Nanobody design against a Cyprinodon variegatus oxidoreductase FAD/NAD(P)-binding domain-containing protein

Target sequence, possibly a single domain of the protein: MVGPGTGVAPFRSALQERVSEGRTANVLFFGCRSESKDFYFRSEWEDMTKAGNLRLFTAFSRDQEEKVYVQHRVKEAAPLLWDLITNRKACFYIAGNAKQMPAAVCDALKETFQQEGGVSAEEAEQMLVAMEKKGRLQSETWS

Starting nanobody, numbered sequentially rather than by an antibody scheme: QVQLQESGGGLVQPGGSLRLSCAASGTTVSENIMGWYRQAPGKERELVASIDYDGFKVYAESVEGRFTISRDNVKNTLYLQMNSLKPEDTAMYYCRDYSDNSWGQGTQVTVSS

In silico complex, binder last:
């Protein structure tokens, strides 16, 4: 059986495990070219969001430019994301078939660190690297 | 209310060592991202070292190999071990709690013969 979104299935499993352990600080960025065809596990993500266990950010390339859209969404949520990162040990997941999505999210997060944390661009990069090395920021994209 | 109190600064000869301490209350050092910064006269405050809640450490290039950041969860205290001190390490050293954007009052380190 070929599972939908084979690149995102490990994230689904990781999120289910975290939620079962009572860990609610989870963020998912899902970028895809077609909402109707490529937004794998949509109802599960929406259920987790409604339960307060997930913050979901979506970008669909047919709707608008992914980079600009992600920047706007992250800017609106910057204080929340800073709190999730520094206070709540949040895990961030970037998924989908939008290959520019990981770079766009990372750029927007570094801007959040500079804005909310008052840190230099170099320190923002180091914070992002720490998240990646410790597994708190992971990406899985497919074509 | 987060309160951070640095101590351990002083006057030391080049090549010497100091250990800075930051006693914290209103925050849990092991559960947050914590850092040491320094500010020399006429310069901007700069990162010296940080440690996150997973134990990942970052050092400024200028201090790597000479300084060690650590913490004591029982005493709720952040440390900076400074070895092989140089005159350019002279600065006011500050402890920071990233989550609350809180800073201590600072402790002066002066490296001079």
């Amino acid at each position: 059986m070929v599972g939908p979104g084979t690149g995102v299935a490990p994230f689904r499993s990781a999120l289910q495990e975290r939620v079962s352990e009572g860990r609610t600080a989870n963020v998912l960025f899902f970028g895809c070219r077609s909402e109707s065809k490529d937004f794998y596990f949509r109802s599960e993500w929406e259920d987790m969001t409604k339960a307060g266990n997930l913050r979901l950010f979506t970008a669909f390339s047919r709707d608008q430019e992914e980079k600009v859209y992600v920047q706007h969404r992250v800017k609106e949520a910057a204080p929340l994301l800073w709190d999730l990162i520094t206070n709540r040990k949040a895990c961030f997941y970037i998924a989908g078939n939008a290959k520019q999505m990981p770079a766009a999210v990372c750029d927007a997060l570094k801007e959040t660190f500079q804005q909310e944390g008052g840190v230099s661009a170099e320190e923002a990069e180091q914070m992002l690297v720490a998240m990646e090395k410790k597994g708190r920021l992971q990406s899985e994209t497919w074509s | 209310q987060v309160q951070l109190q640095e101590s351990g600064g002083g006057l030391v000869q080049p090549g010497g060592s100091l250990r800075l301490s930051c006693a914290a209350s209103g925050t849990t050092v092991s559960e947050n991202i914590m850092g040491w910064y320094r500010q020399a006269p006429g310069k901007e405050r700069e990162l010296v070292a940080s440690i996150d809640y997973d134990g990942f450490k970052v050092y400024a290039e200028s201090v790597e190999g000479r300084f060690t950041i650590s913490r004591d969860n029982v005493k709720n205290t952040l440390y900076l071990q400074m070895n092989s001190l140089k005159p350019e390490d002279t600065a006011m050293y500050y402890c920071r709690d990233y989550s609350d954007n809180s800073w201590g009052q600072g402790t002066q380190v002066t490296v001079s013969s």

Every structure and every effect on binding described here came from computation, not from experiment.

In round 1, the binder with N101Y in CDR3 was predicted to bind far less avidly than the working design, at that point the starting sequence. N101 had hydrogen-bonded to the backbone of target E116, whereas the tyrosine variant could not be placed reliably on the target. A bulky ring may have been unable to offer a polar group where the short amide had. N101 was kept.

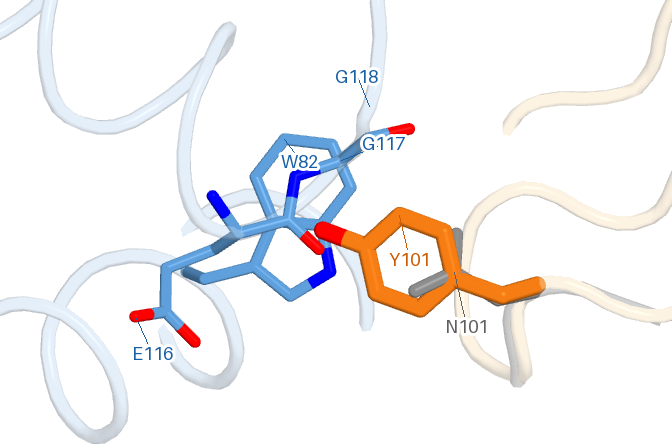
N101Y overlaid on the earlier pose near target W82, E116, G117 and G118, with the old side chain gray, the new one orange and target residues blue. Throughout, dashed lines are the polar contacts of just the one model drawn; the text goes by what most predictions agree on, which may be fewer bonds.

Round 2 tried S99H in CDR3, which came out ahead in predicted binding. The serine had rested against target T86 and hydrogen-bonded to N87. The histidine lay against D83, T86 and N87 of that helix, hydrogen-bonded to D83, and used its own backbone to bond to W82. Its larger polar ring probably covered the helix better. Elsewhere, binder D52 and D54 gained salt bridges to target K134, while binder V58 and Y98 stopped packing against target Q126 and E123, respectively. S99H entered the working design.

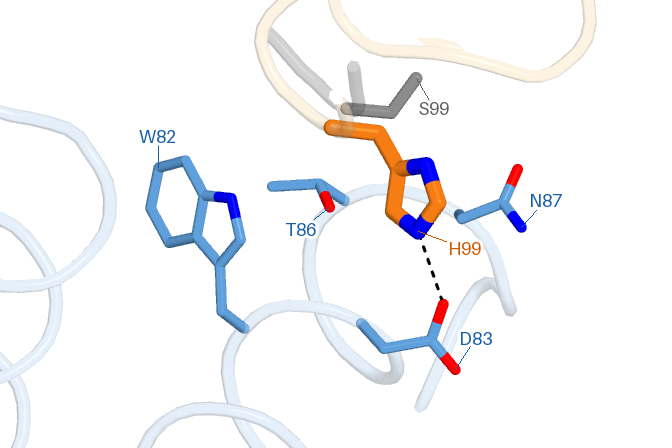
S99H beside target W82, D83, T86 and N87.

Round 3 combined D52R in CDR2 with H99F in CDR3, and the computed affinity fell sharply. No dependable model of the complex emerged. D52R put a positive charge where an acid had paired with target K134, and H99F removed the ring nitrogens able to bond to target D83. Either could have been damaging, and this round could not separate them. Neither was retained.

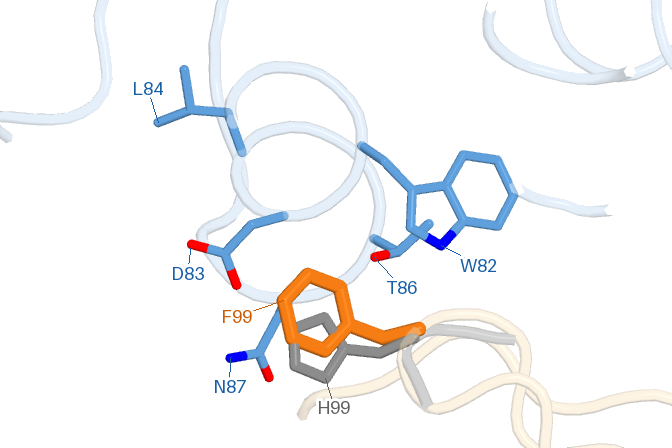
H99F superimposed on the earlier pose, with target W82, D83, L84, T86 and N87.

With E31W in CDR1, in round 4, the target was expected to be held much more weakly. E31 had formed a salt bridge with K89 in a target loop, and the tryptophan variant had no well-defined binding position. Exchanging the charge partner of that lysine for a large neutral ring was the likely cause, so E31 stayed.

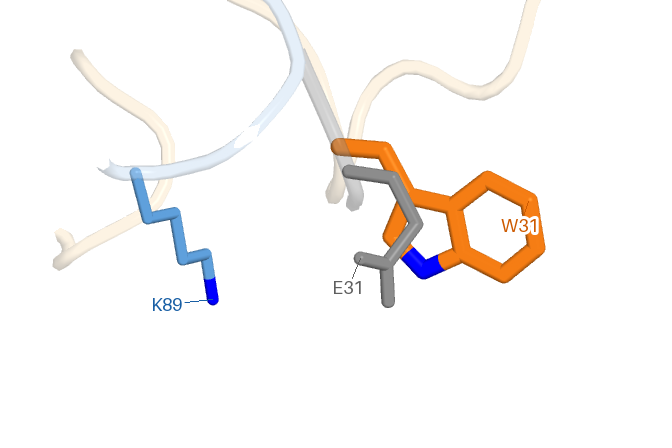
E31W and target K89.

In round 5, N32M in CDR1 was predicted to disfavor complex formation. The asparagine had only grazed target T86 and N87, while the methionine settled against N87. The added contact did not explain the loss, though a long nonpolar side chain may have been a poor match for this polar patch. The change was dropped.

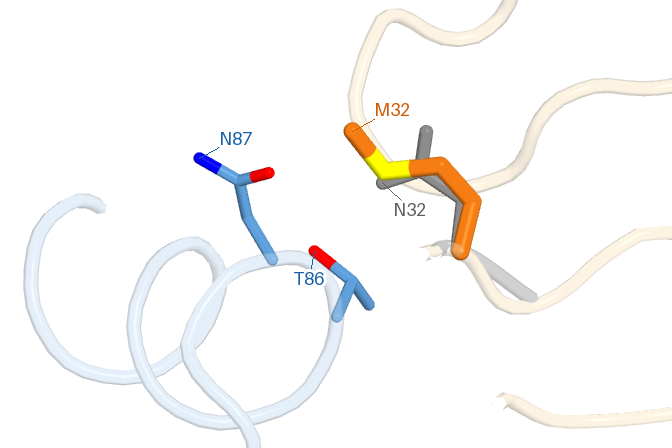
N32M next to target T86 and N87.

Round 6 modified the binder through D52Q, and its modelled affinity dropped steeply. The aspartate had lain against target K134 and formed a salt bridge with it, whereas the neutral glutamine leaned on target A130. Binder D54 also lost its bridge to K134, Y53 its packing on target T86, and Y98 its backbone bond to target W82. The return of binder V58 to target Q126 and of Y98 packing to target E123 did not compensate. The charge at position 52 appeared to help seat the wider interface, and D52 was kept.

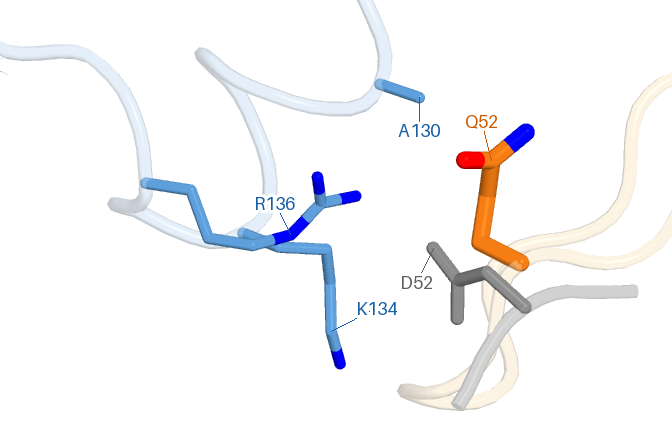
D52Q among target A130, K134 and R136.

In round 7, the binder with D100K in CDR3 was predicted to bind more avidly than the working design. Neither the aspartate nor the lysine touched the target consistently, so the contacts did not account for the gain. Reversing the charge might have altered the shape of the loop or its longer-range attraction to acidic target residues such as D83. D100K was carried forward.

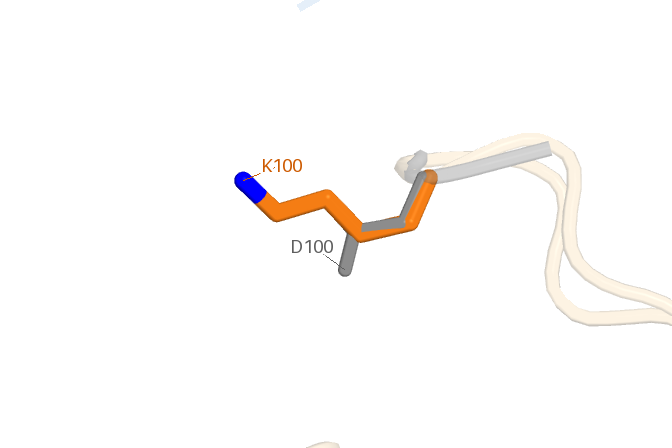
D100K, with no target residue near enough to be drawn.

Round 8 paired N32T in CDR1 with V58I in CDR2, and the variant came out ahead in computed binding. Where the asparagine had merely brushed the target, the threonine hydrogen-bonded to the backbone of target T86. The valine had no lasting contact, but isoleucine, one carbon larger, reached target Q126. Binder H99 meanwhile lost its backbone bond to target W82. Both new contacts were plausible contributors, and neither change could be credited alone. Both joined the working design.

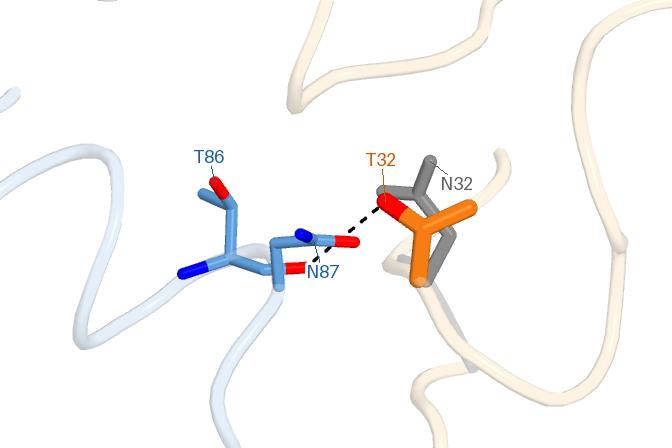
N32T alongside target T86 and N87.

With D54Y and I58D together in CDR2, in round 9, predicted affinity fell a long way, and the position of the binder became uncertain. D54 had rested against target K134 and formed salt bridges with K134 and R136, which a neutral tyrosine could not reproduce. I58D replaced the hydrocarbon lying against target Q126 with a short, charged group. Their shares of the loss were unknown, and both were discarded.

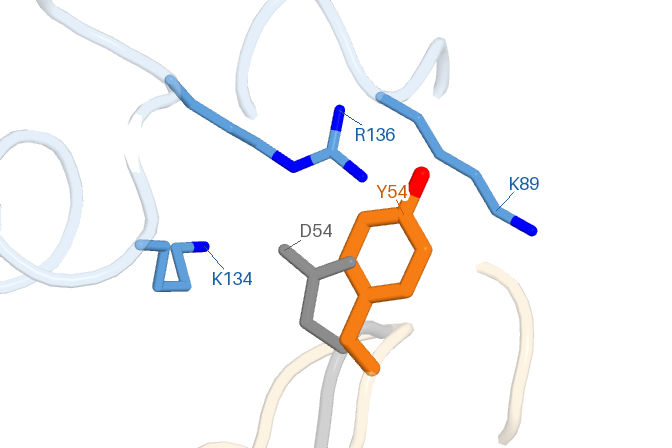
D54Y overlaid on the earlier pose, with target K89, K134 and R136.

In round 10, H99T was expected to leave the target far more weakly held. The threonine hydrogen-bonded to target T86, including its backbone, and still touched N87, but the histidine's bond and packing with target D83 were gone. Serine had also lacked those contacts and had also trailed histidine, which suggested that reaching D83 mattered more than bonding to the nearer residues. H99 remained.

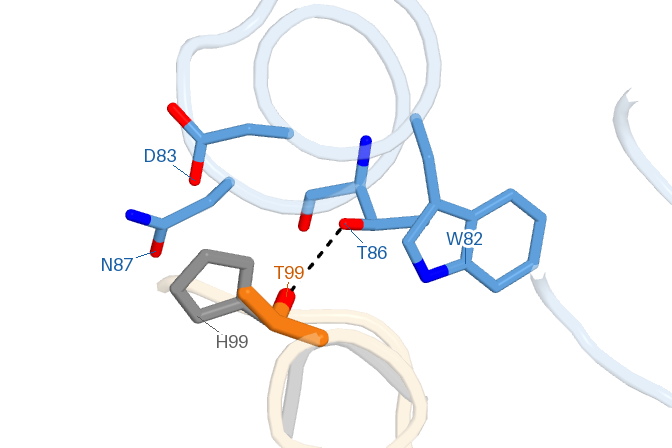
H99T with target W82, D83, T86 and N87.

In round 11, T32F and D54Y together were predicted to strongly disfavor complex formation. The variant yielded no trustworthy arrangement with the target. Phenylalanine lacked the hydroxyl available to T32 for bonding to the backbone of target T86, and tyrosine again removed the acid facing target K134 and R136. D54Y was common to this round and round 9, which made it a suspect, but it had not been tried alone. The working design was unchanged.

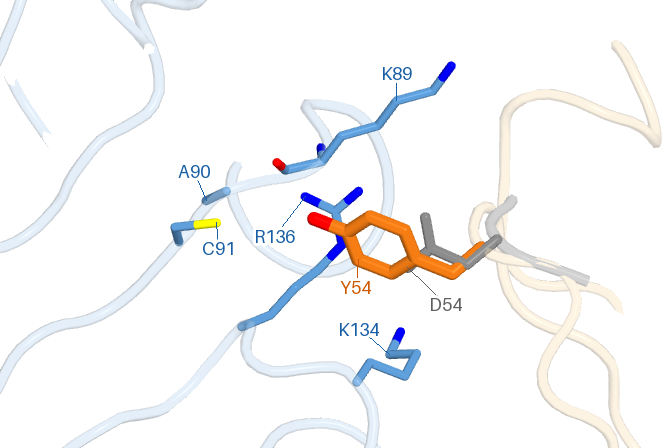
D54Y superimposed on the earlier pose near target K89, A90, C91, K134 and R136.

Round 12 introduced R96I in CDR3, and the computed affinity declined greatly. R96 had hydrogen-bonded to the backbone of target G117, and with isoleucine the complex could not be modelled with any certainty. Arginine is long and carries donors at its tip that suit a backbone carbonyl, so the isoleucine probably lacked both the reach and the chemistry. R96 was kept.

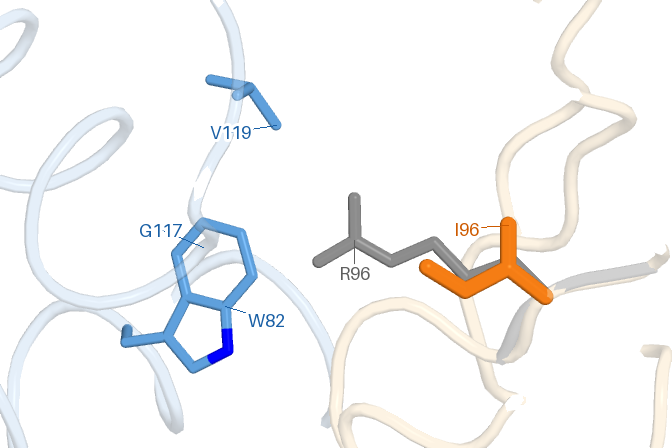
R96I overlaid on the earlier pose, with target W82, G117 and V119.

In round 13, the binder with D54S was predicted to bind far less avidly than the working design. It too found no reliable position on the target. Serine is small and polar, so crowding was an unlikely explanation. The result pointed instead to the missing charge and its salt bridges to target K134 and R136, a reading that also fitted both D54Y variants. D54 stayed.

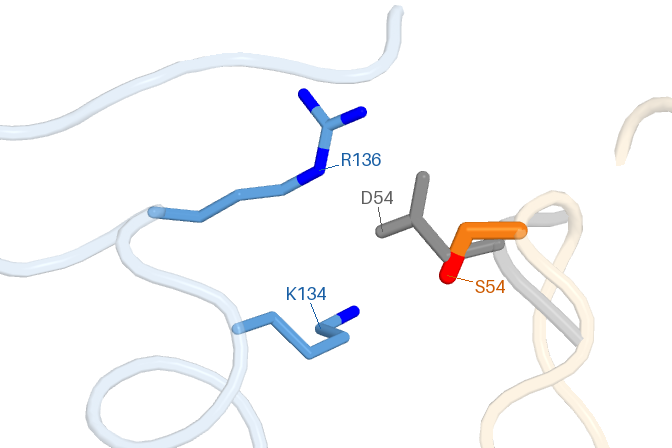
D54S superimposed on the earlier pose beside target K134 and R136.

Round 14 tried I58L, which came out about level with the working design in modelled binding. Leucine rested against target Q126 just as isoleucine had. The two have the same size and differ in branching, to which this contact seemed indifferent. With no clear gain, I58 was retained.

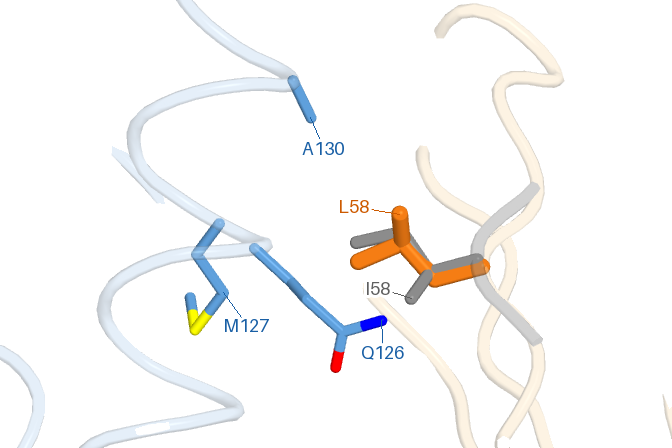
I58L near target Q126, M127 and A130.

With Y53R in CDR2, in round 15, the predicted affinity fell heavily. Y53 had hydrogen-bonded to the backbone of target I85 and nestled against I85, T86, K89 and R136. The arginine variant gave no credible model of the complex. It probably suffered both from losing the flat ring and from bringing a positive charge close to target K89 and R136. The change was not adopted.

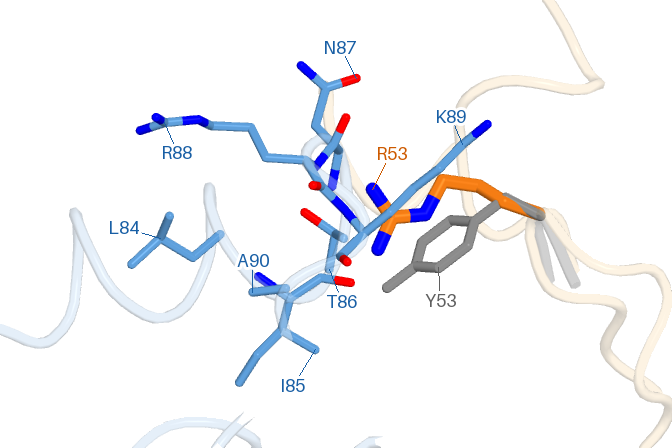
Y53R overlaid on the earlier pose, with the target stretch from L84 to A90.

In round 16, T32Y was expected to loosen the hold on the target considerably. The tyrosine lay against target N87 and hydrogen-bonded to it, but the bond to the backbone of target T86 was lost. Together with the methionine result, this suggested that a large side chain on N87 was unhelpful and that position 32 suited a compact polar residue. T32 was kept.

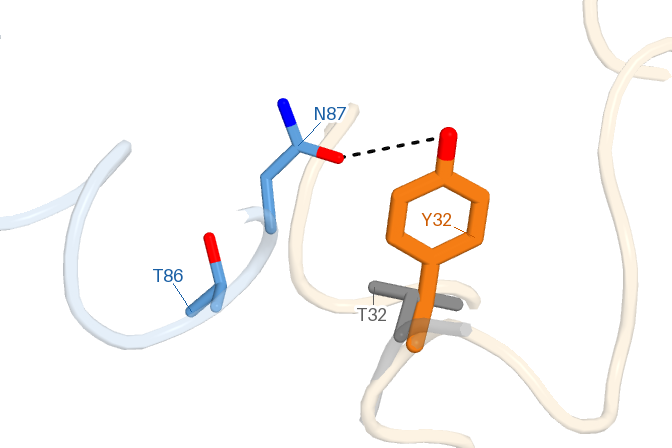
T32Y beside target T86 and N87.

In round 17, Y98K in CDR3 was predicted to disfavor complex formation severely. Y98 had packed against target W82, E123 and M127, hydrogen-bonded to E123, and bonded through its backbone to W82. With lysine, the placement of the binder was unresolved. Although lysine could in principle pair with E123, a thin, flexible chain was probably no substitute for a ring against W82 and M127. Y98 stayed.

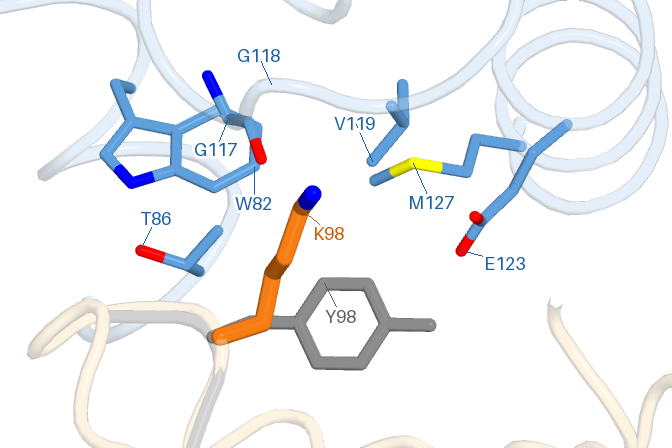
Y98K superimposed on the earlier pose, with target residues including W82, E123 and M127.

The best design overall was the one reached in round 8, carrying N32T, V58I, S99H and D100K. It was predicted to bind far better than the starting nanobody, and its interface was modelled with confidence.

Final sequence: QVQLQESGGGLVQPGGSLRLSCAASGTTVSETIMGWYRQAPGKERELVASIDYDGFKIYAESVEGRFTISRDNVKNTLYLQMNSLKPEDTAMYYCRDYHKNSWGQGTQVTVSS

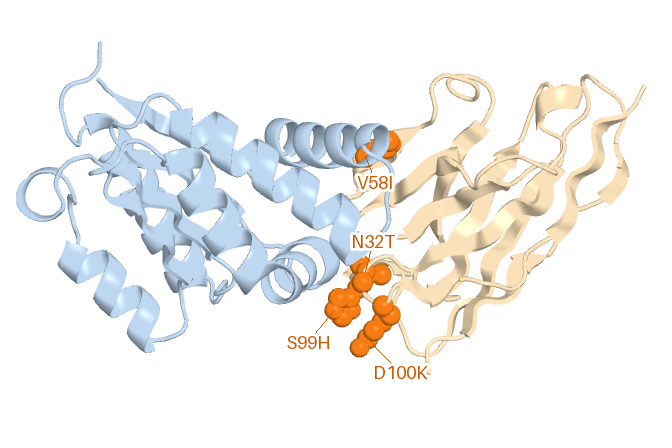
The whole final complex, with the target pale blue, the binder pale orange and the side chains that differ from the start as orange spheres.

The predictions favored a binder that met the target's basic residues with acids: E31 for target K89, D52 for K134, and D54 for K134 and R136. They favored tyrosines at binder positions 53 and 98, each combining ring packing with hydrogen bonding, Y53 near target I85 and R136, and Y98 against target W82, E123 and M127. Along the target helix from W82 to N87, they preferred histidine at binder position 99, which reached D83, and a small polar residue such as threonine at 32. Binder R96 and N101 supplied bonds to the backbone of target G117 and E116. Isoleucine and leucine served about equally at binder position 58, and lysine was preferred to aspartate at 100 for reasons the contacts did not reveal. Binder I33 against target T86, framework Y37 and L47 against E123, and F56 against A130, K133 and K134 also formed part of the interface but were never varied.

The changes to avoid, according to the predictions, were removing the acids at binder positions 31, 52 or 54, exchanging Y53 or Y98 for a basic residue, putting a large side chain at 32 or a small one at 99, and replacing R96 or N101 with residues unable to keep their bonds to the target backbone.